The binder covers a surface made mostly of β-strands, edged by loops, on a DUF306 domain-containing protein from Laribacter. It is a helical minibinder of 64 residues. All structures here are computed, and every verdict on binding comes from a prediction, not a measurement.

Target sequence: MFKLSSLMLAAATSLLVTACATPGGQVASPLPQGKWSGPDGLTLMILDGQLYATTPCVKFGGPVGMQDGRLVTGSLMRTELGCQTHEAAAENALVGFFESSPAILRSGQNAMTLSSGTASMSFTRAPM

Starting binder: DEEEERLVRLFERHYPREFRRFRRERRRNGATTAAILAGFYLMFPVDEEVRRAFLRWWRRRRRQ

The target's strands present Met45, Leu47, Gln50, Tyr52 and Lys59, with Asp48 in a loop and Met128 at the chain's end. Each trial mutates the parent, meaning the best binder so far, and is compared with it.

## Trial 1: position 35

Binder Ala35, in helix 3, rests on target Gln50 and makes a backbone hydrogen bond to target Tyr52. What does Ala35 to Leu do?

Result: The variant ranks far lower, and no reliable complex is predicted. The helix probably lies too close to the sheet here to admit a larger side chain.

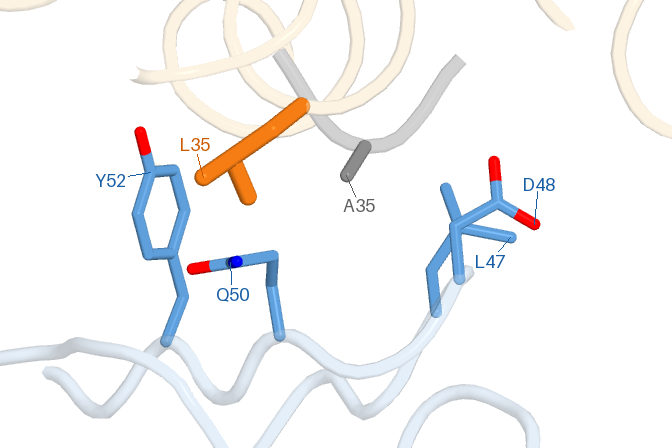
Ala35 to Leu near target Leu47, Asp48, Gln50 and Tyr52, with the old side chain gray, the new one orange and target residues blue. The close-ups each come from a single predicted structure, whose polar contacts are dashed; the description keeps to bonds found in a majority of the models.

## Trial 2: position 54

Binder Phe54, in helix 4, lies against target Met128. How does Phe54 to Tyr fare?

Result: It underperforms badly in silico, leaving the binder's placement uncertain. The added hydroxyl may be crowded or buried without a partner.

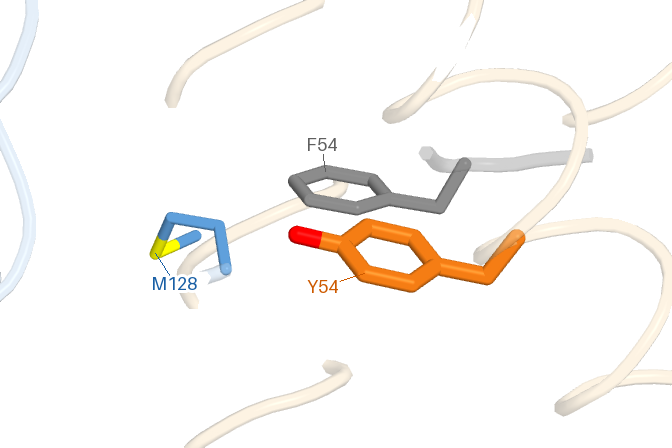
Phe54 to Tyr beside target Met128.

## Trial 3: position 38

Binder Ala38, in helix 3, sits on target Met45. What follows from Ala38 to Arg?

Result: The mutation is predicted to diminish binding sharply, and no convincing arrangement emerges. A long, charged side chain likely suits neither the space nor the nonpolar surface.

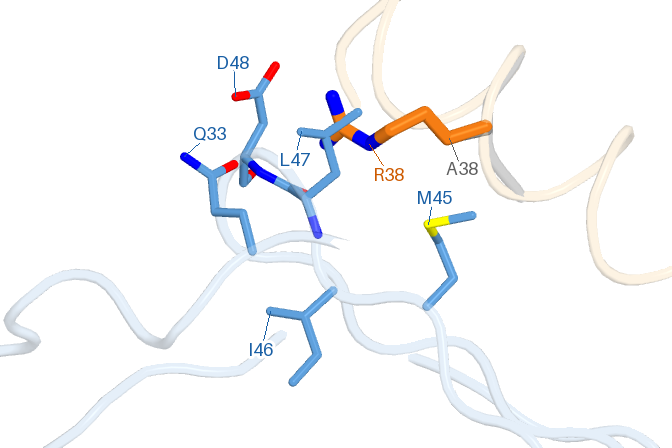
Ala38 to Arg, overlaid on the parent's pose, near target Met45, Leu47 and Asp48.

## Trial 4: position 58

Binder Trp58, in helix 4, contacts target Gly34, Leu47 and Met128. Where does Trp58 to Tyr rank?

Result: It ranks far higher and becomes the parent. Tyr58 keeps only the Met128 contact, while binder Ala38 now reaches target Leu47. The smaller ring may let helix 3 settle more snugly against the sheet.

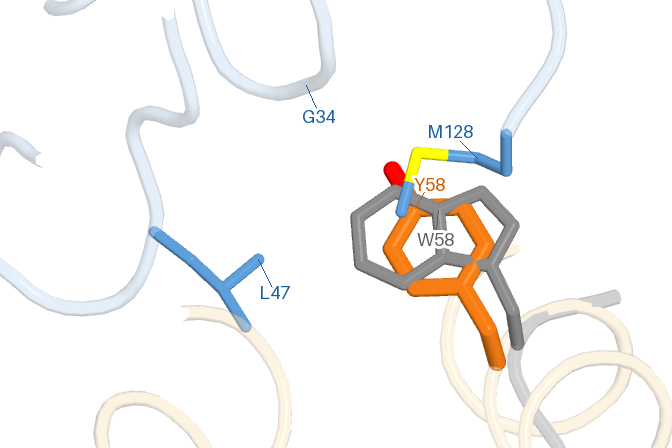
Trp58 to Tyr with target Gly34, Leu47 and Met128.

## Trial 5: position 34

Binder Ala34, in helix 3, just grazes target Leu47 and Asp48. What is the effect of Ala34 to Thr?

Result: It is expected to hurt considerably. Thr34 packs against both residues, and new contacts form from binder Asn29 to target Ser75 and Met77 and from binder Tyr58 to target Leu47. However, binder Phe22 leaves target Tyr52. The branched side chain may nudge the binder out of position, so added contacts need not mean a better fit.

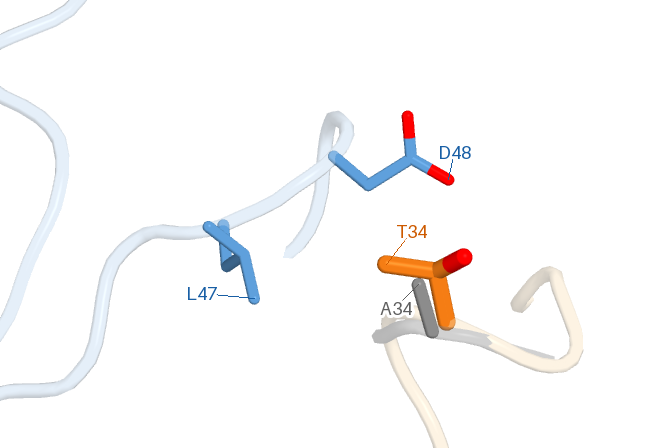
Ala34 to Thr beside target Leu47 and Asp48.

## Trial 6: position 22

Binder Phe22, in helix 2, leans on target Tyr52. How does Phe22 to Lys compare?

Result: This variant ranks much worse, with no dependable model of the complex. Lysine gives up the aromatic packing and may also bring positive charge too near target Lys59.

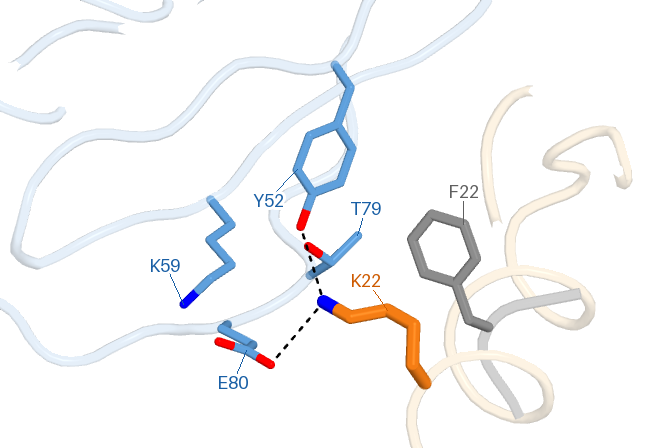
Phe22 to Lys with target Tyr52, Lys59, Thr79 and Glu80.

## Trial 7: position 31

Binder Ala31, in the loop before helix 3, touches target Gln50. What happens with Ala31 to Pro?

Result: The variant falls far lower in the ranking. Pro31 still touches Gln50, so the contacts do not explain the drop. The loop may need a backbone shape that proline resists.

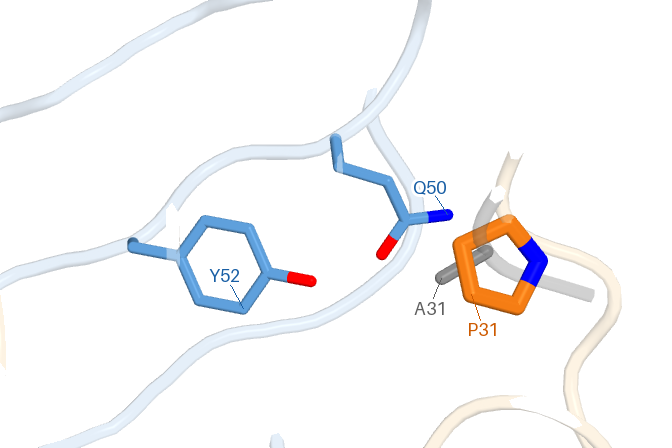
Ala31 to Pro near target Gln50 and Tyr52.

## Trial 8: positions 32 and 41

Binder Thr32, in the same loop, hydrogen-bonds to and packs against target Asp48. Binder Tyr41, in helix 3, lies on target Met128 and hydrogen-bonds to its backbone. What do Thr32 to Ser and Tyr41 to Gln do together?

Result: The pair is predicted to diminish binding greatly. Ser32 keeps only the hydrogen bond, and Gln41 loses Met128, merely brushing target Met45. Binder Arg26, Ala38 and Leu42 also lose contacts, despite gains that include a salt bridge from binder Arg21 to target Glu80. Losing the hold on Met128 is a plausible cause, but the two mutations cannot be separated here.

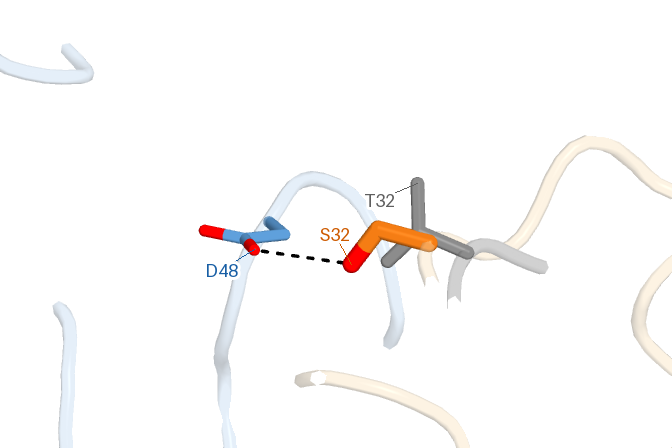
Thr32 to Ser beside target Asp48.

## Trial 9: position 41

The parent's Tyr41 holds target Met128 through packing and a backbone hydrogen bond. How does Tyr41 to His perform?

Result: It underperforms in silico. His41 hardly reaches Met128, and the hydrogen bond is gone. Like glutamine, histidine seems to lack the reach of tyrosine's ring and hydroxyl.

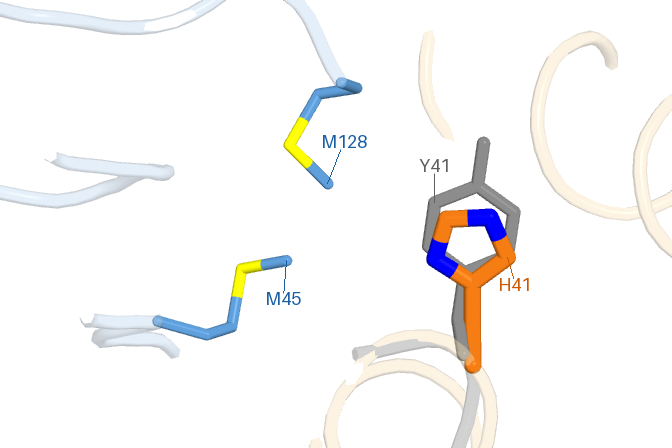
Tyr41 to His with target Met45 and Met128.

## Trial 10: position 42

Binder Leu42, in helix 3, nestles among target Lys35, Thr43, Met45, Tyr52 and Thr54. What comes of Leu42 to Val?

Result: The variant ranks worse. Val42 retains only Met45, which suggests that it is too short to fill the site.

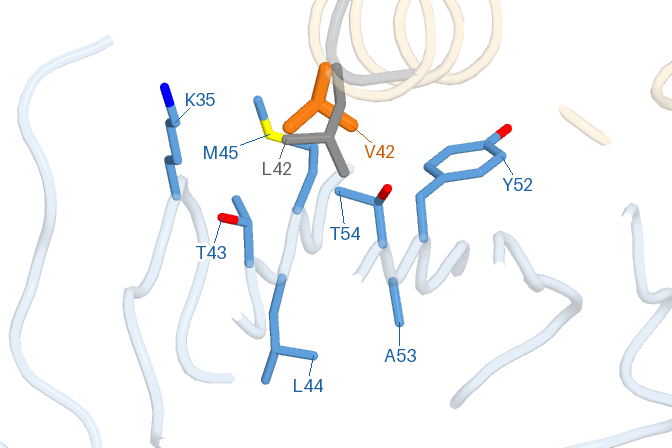
Leu42 to Val among target Lys35, Thr43, Met45, Tyr52 and Thr54.

## Trial 11: position 39

Binder Gly39, in helix 3, makes only glancing contact with target Tyr52. What does Gly39 to Leu bring?

Result: A large loss of binding is predicted, and the binder finds no well-defined position. Glycine probably leaves room for Tyr52, with which leucine would collide.

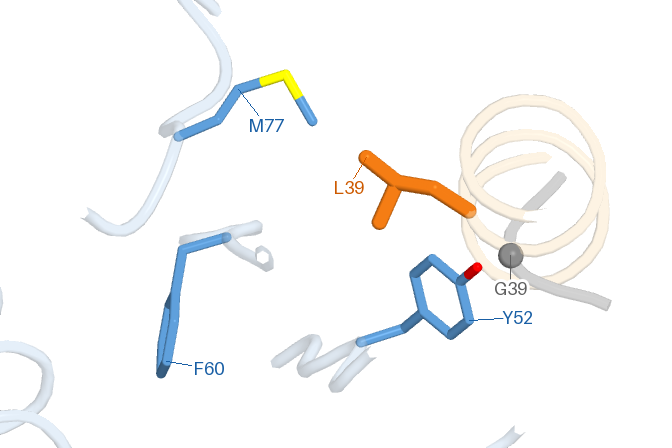
Gly39 to Leu near target Tyr52, Phe60 and Met77.

## Trial 12: position 26

Binder Arg26, in helix 2, lies along target Tyr52 and hydrogen-bonds to the backbone of target Gly61. How does Arg26 to Gln rank?

Result: It ranks better and is the new parent. Gln26 both packs against Tyr52 and hydrogen-bonds to it. Binder Leu42 gains target Ala53, while binder Ala35 loses its backbone bond to Tyr52. The shorter, neutral amide may be a better partner for the tyrosine hydroxyl.

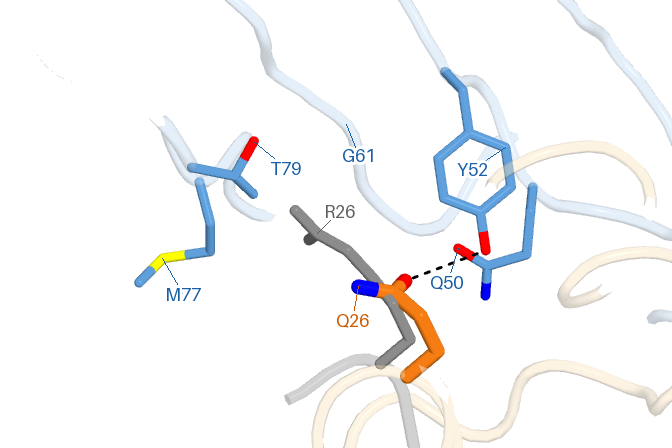
Arg26 to Gln with target Gln50, Tyr52 and Gly61.

## Trial 13: positions 31 and 54

Binder Ala31 touches target Gln50 from the loop, and binder Phe54 meets target Met128 from helix 4. What is the joint effect of Ala31 to Gln and Phe54 to Val?

Result: Together they rank far lower and yield no trustworthy complex. Glutamine could crowd the loop and valine could leave a gap by Met128, but either or both may be responsible.

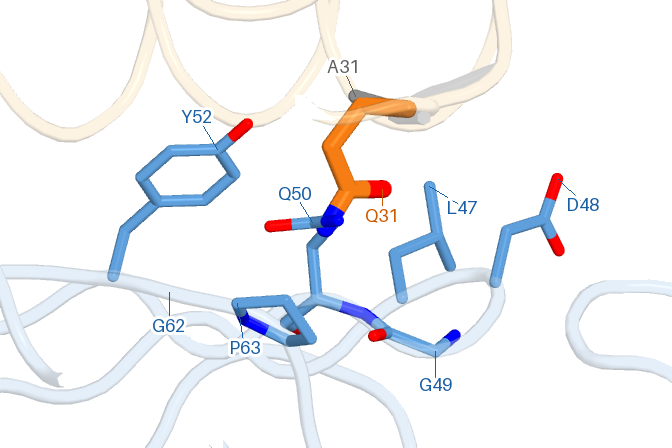
Ala31 to Gln, overlaid on the parent's pose, near target Asp48, Gln50 and Tyr52.

## Trial 14: position 42

Binder Leu42 now contacts target Thr43, Met45, Tyr52, Ala53 and Thr54. How does Leu42 to Tyr fare?

Result: The mutation is expected to hurt severely, and the prediction cannot place the binder with confidence. With valine apparently too small and tyrosine too large, the site seems sized for leucine.

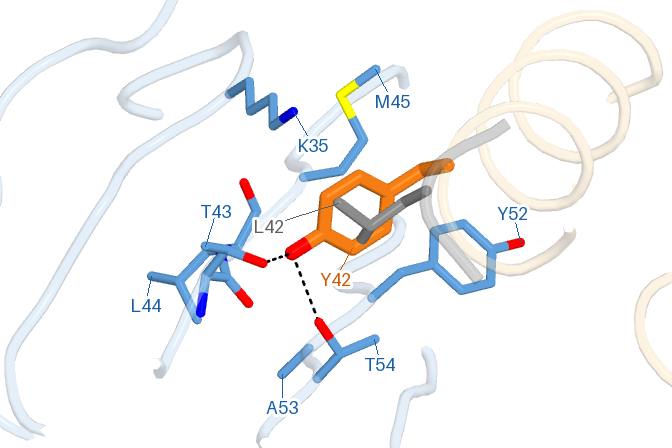
Leu42 to Tyr among target Thr43, Met45, Tyr52, Ala53 and Thr54.

## Trial 15: positions 29 and 58

Binder Asn29, in helix 2, makes a backbone hydrogen bond to target Gln50, and binder Tyr58 rests on target Met128. What follows from Asn29 to Tyr with Tyr58 to Trp?

Result: The combination underperforms in silico. Tyr29 keeps the bond and adds packing on target Pro63 and Met77. Trp58 regains target Gly34 and Leu47, while binder Ala38 loses Leu47. This mirrors trial 4 and makes tryptophan the likelier cause, though Tyr29 is not tested alone.

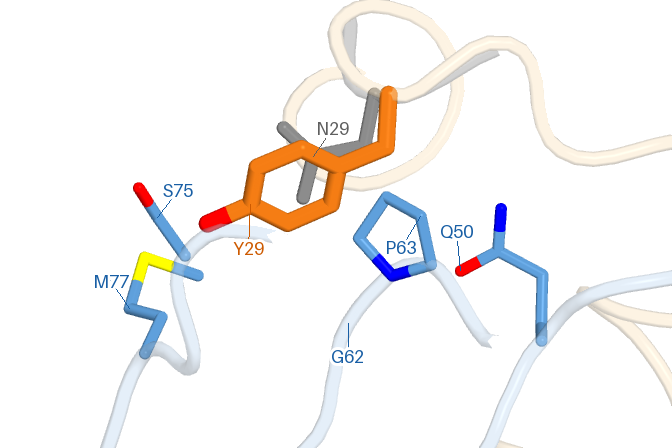
Asn29 to Tyr with target Gln50, Pro63 and Met77.

## Trial 16: positions 43 and 61

Binder Met43, in helix 3, contacts target Tyr52, Thr54, Lys59 and Phe60, with a backbone hydrogen bond to Lys59. Binder Arg61, in helix 4, forms a salt bridge with target Asp48. What do Met43 to Phe and Arg61 to Tyr do together?

Result: The pair is predicted to boost binding, and both mutations pass into the parent. Phe43 keeps methionine's contacts except Phe60. Tyr61 trades the salt bridge for packing on target Leu47, which binder Tyr58 now touches too. Better nonpolar coverage may explain the gain, but neither mutation can be credited alone.

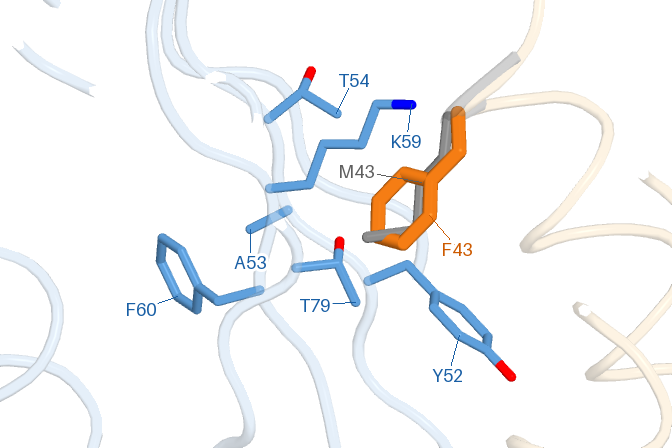
Met43 to Phe with target Tyr52, Thr54, Lys59 and Phe60.

## Trial 17: position 43

Binder Phe43 lies against target Tyr52, Thr54 and Lys59, keeping the backbone bond to Lys59. Where does Phe43 to Tyr rank?

Result: It ranks about level with the parent, which is retained. Tyr43 preserves those contacts and adds a hydrogen bond to the backbone of target Phe60. Binder Asn29 also reaches target Pro63, and binder Ala35 recovers its bond to Tyr52. The new bonds may only repay the cost of removing polar groups from water.

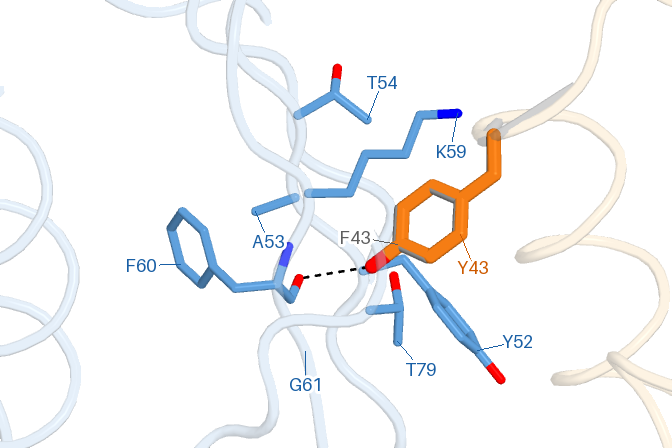
Phe43 to Tyr with target Tyr52, Thr54, Lys59 and Phe60.

## What this target wants

The best design comes from trial 16 and carries Arg26 to Gln, Met43 to Phe, Trp58 to Tyr and Arg61 to Tyr. It ranks far higher than the start, and its interface is predicted with confidence.

Final binder: DEEEERLVRLFERHYPREFRRFRREQRRNGATTAAILAGFYLFFPVDEEVRRAFLRWYRRYRRQ

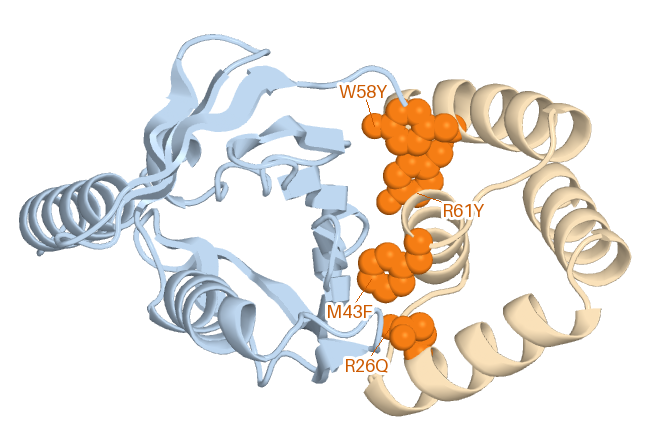
The final complex, with the target pale blue, the binder pale orange and side chains that differ from the start as orange spheres.

The predictions favor a helix 3 that lies close to the sheet, with small residues at binder Ala34, Ala35, Ala38 and Gly39 and a medium-sized nonpolar Leu42 among target Met45, Tyr52 and Thr54. Around target Tyr52, they favor binder Phe22 for aromatic packing and Gln26 for a neutral hydrogen bond. Phenylalanine and tyrosine serve about equally at binder position 43.

Toward target Leu47 and Met128, the predictions favor aromatic rings on the binder: Tyr41 with its hydrogen bond, Phe54, and tyrosine over tryptophan at 58. Binder Leu55 also touches Met128 but is untested, and Tyr61 is supported only together with Phe43. The best design keeps loop residues Ala31 and Thr32 against target Gln50 and Asp48.

The predictions disfavor bulk on the close face of helix 3, lysine at binder position 22, proline at 31, shorter side chains at 41, a smaller or larger one at 42, and an added hydroxyl at 54. Throughout, fit appears to matter more than extra contacts.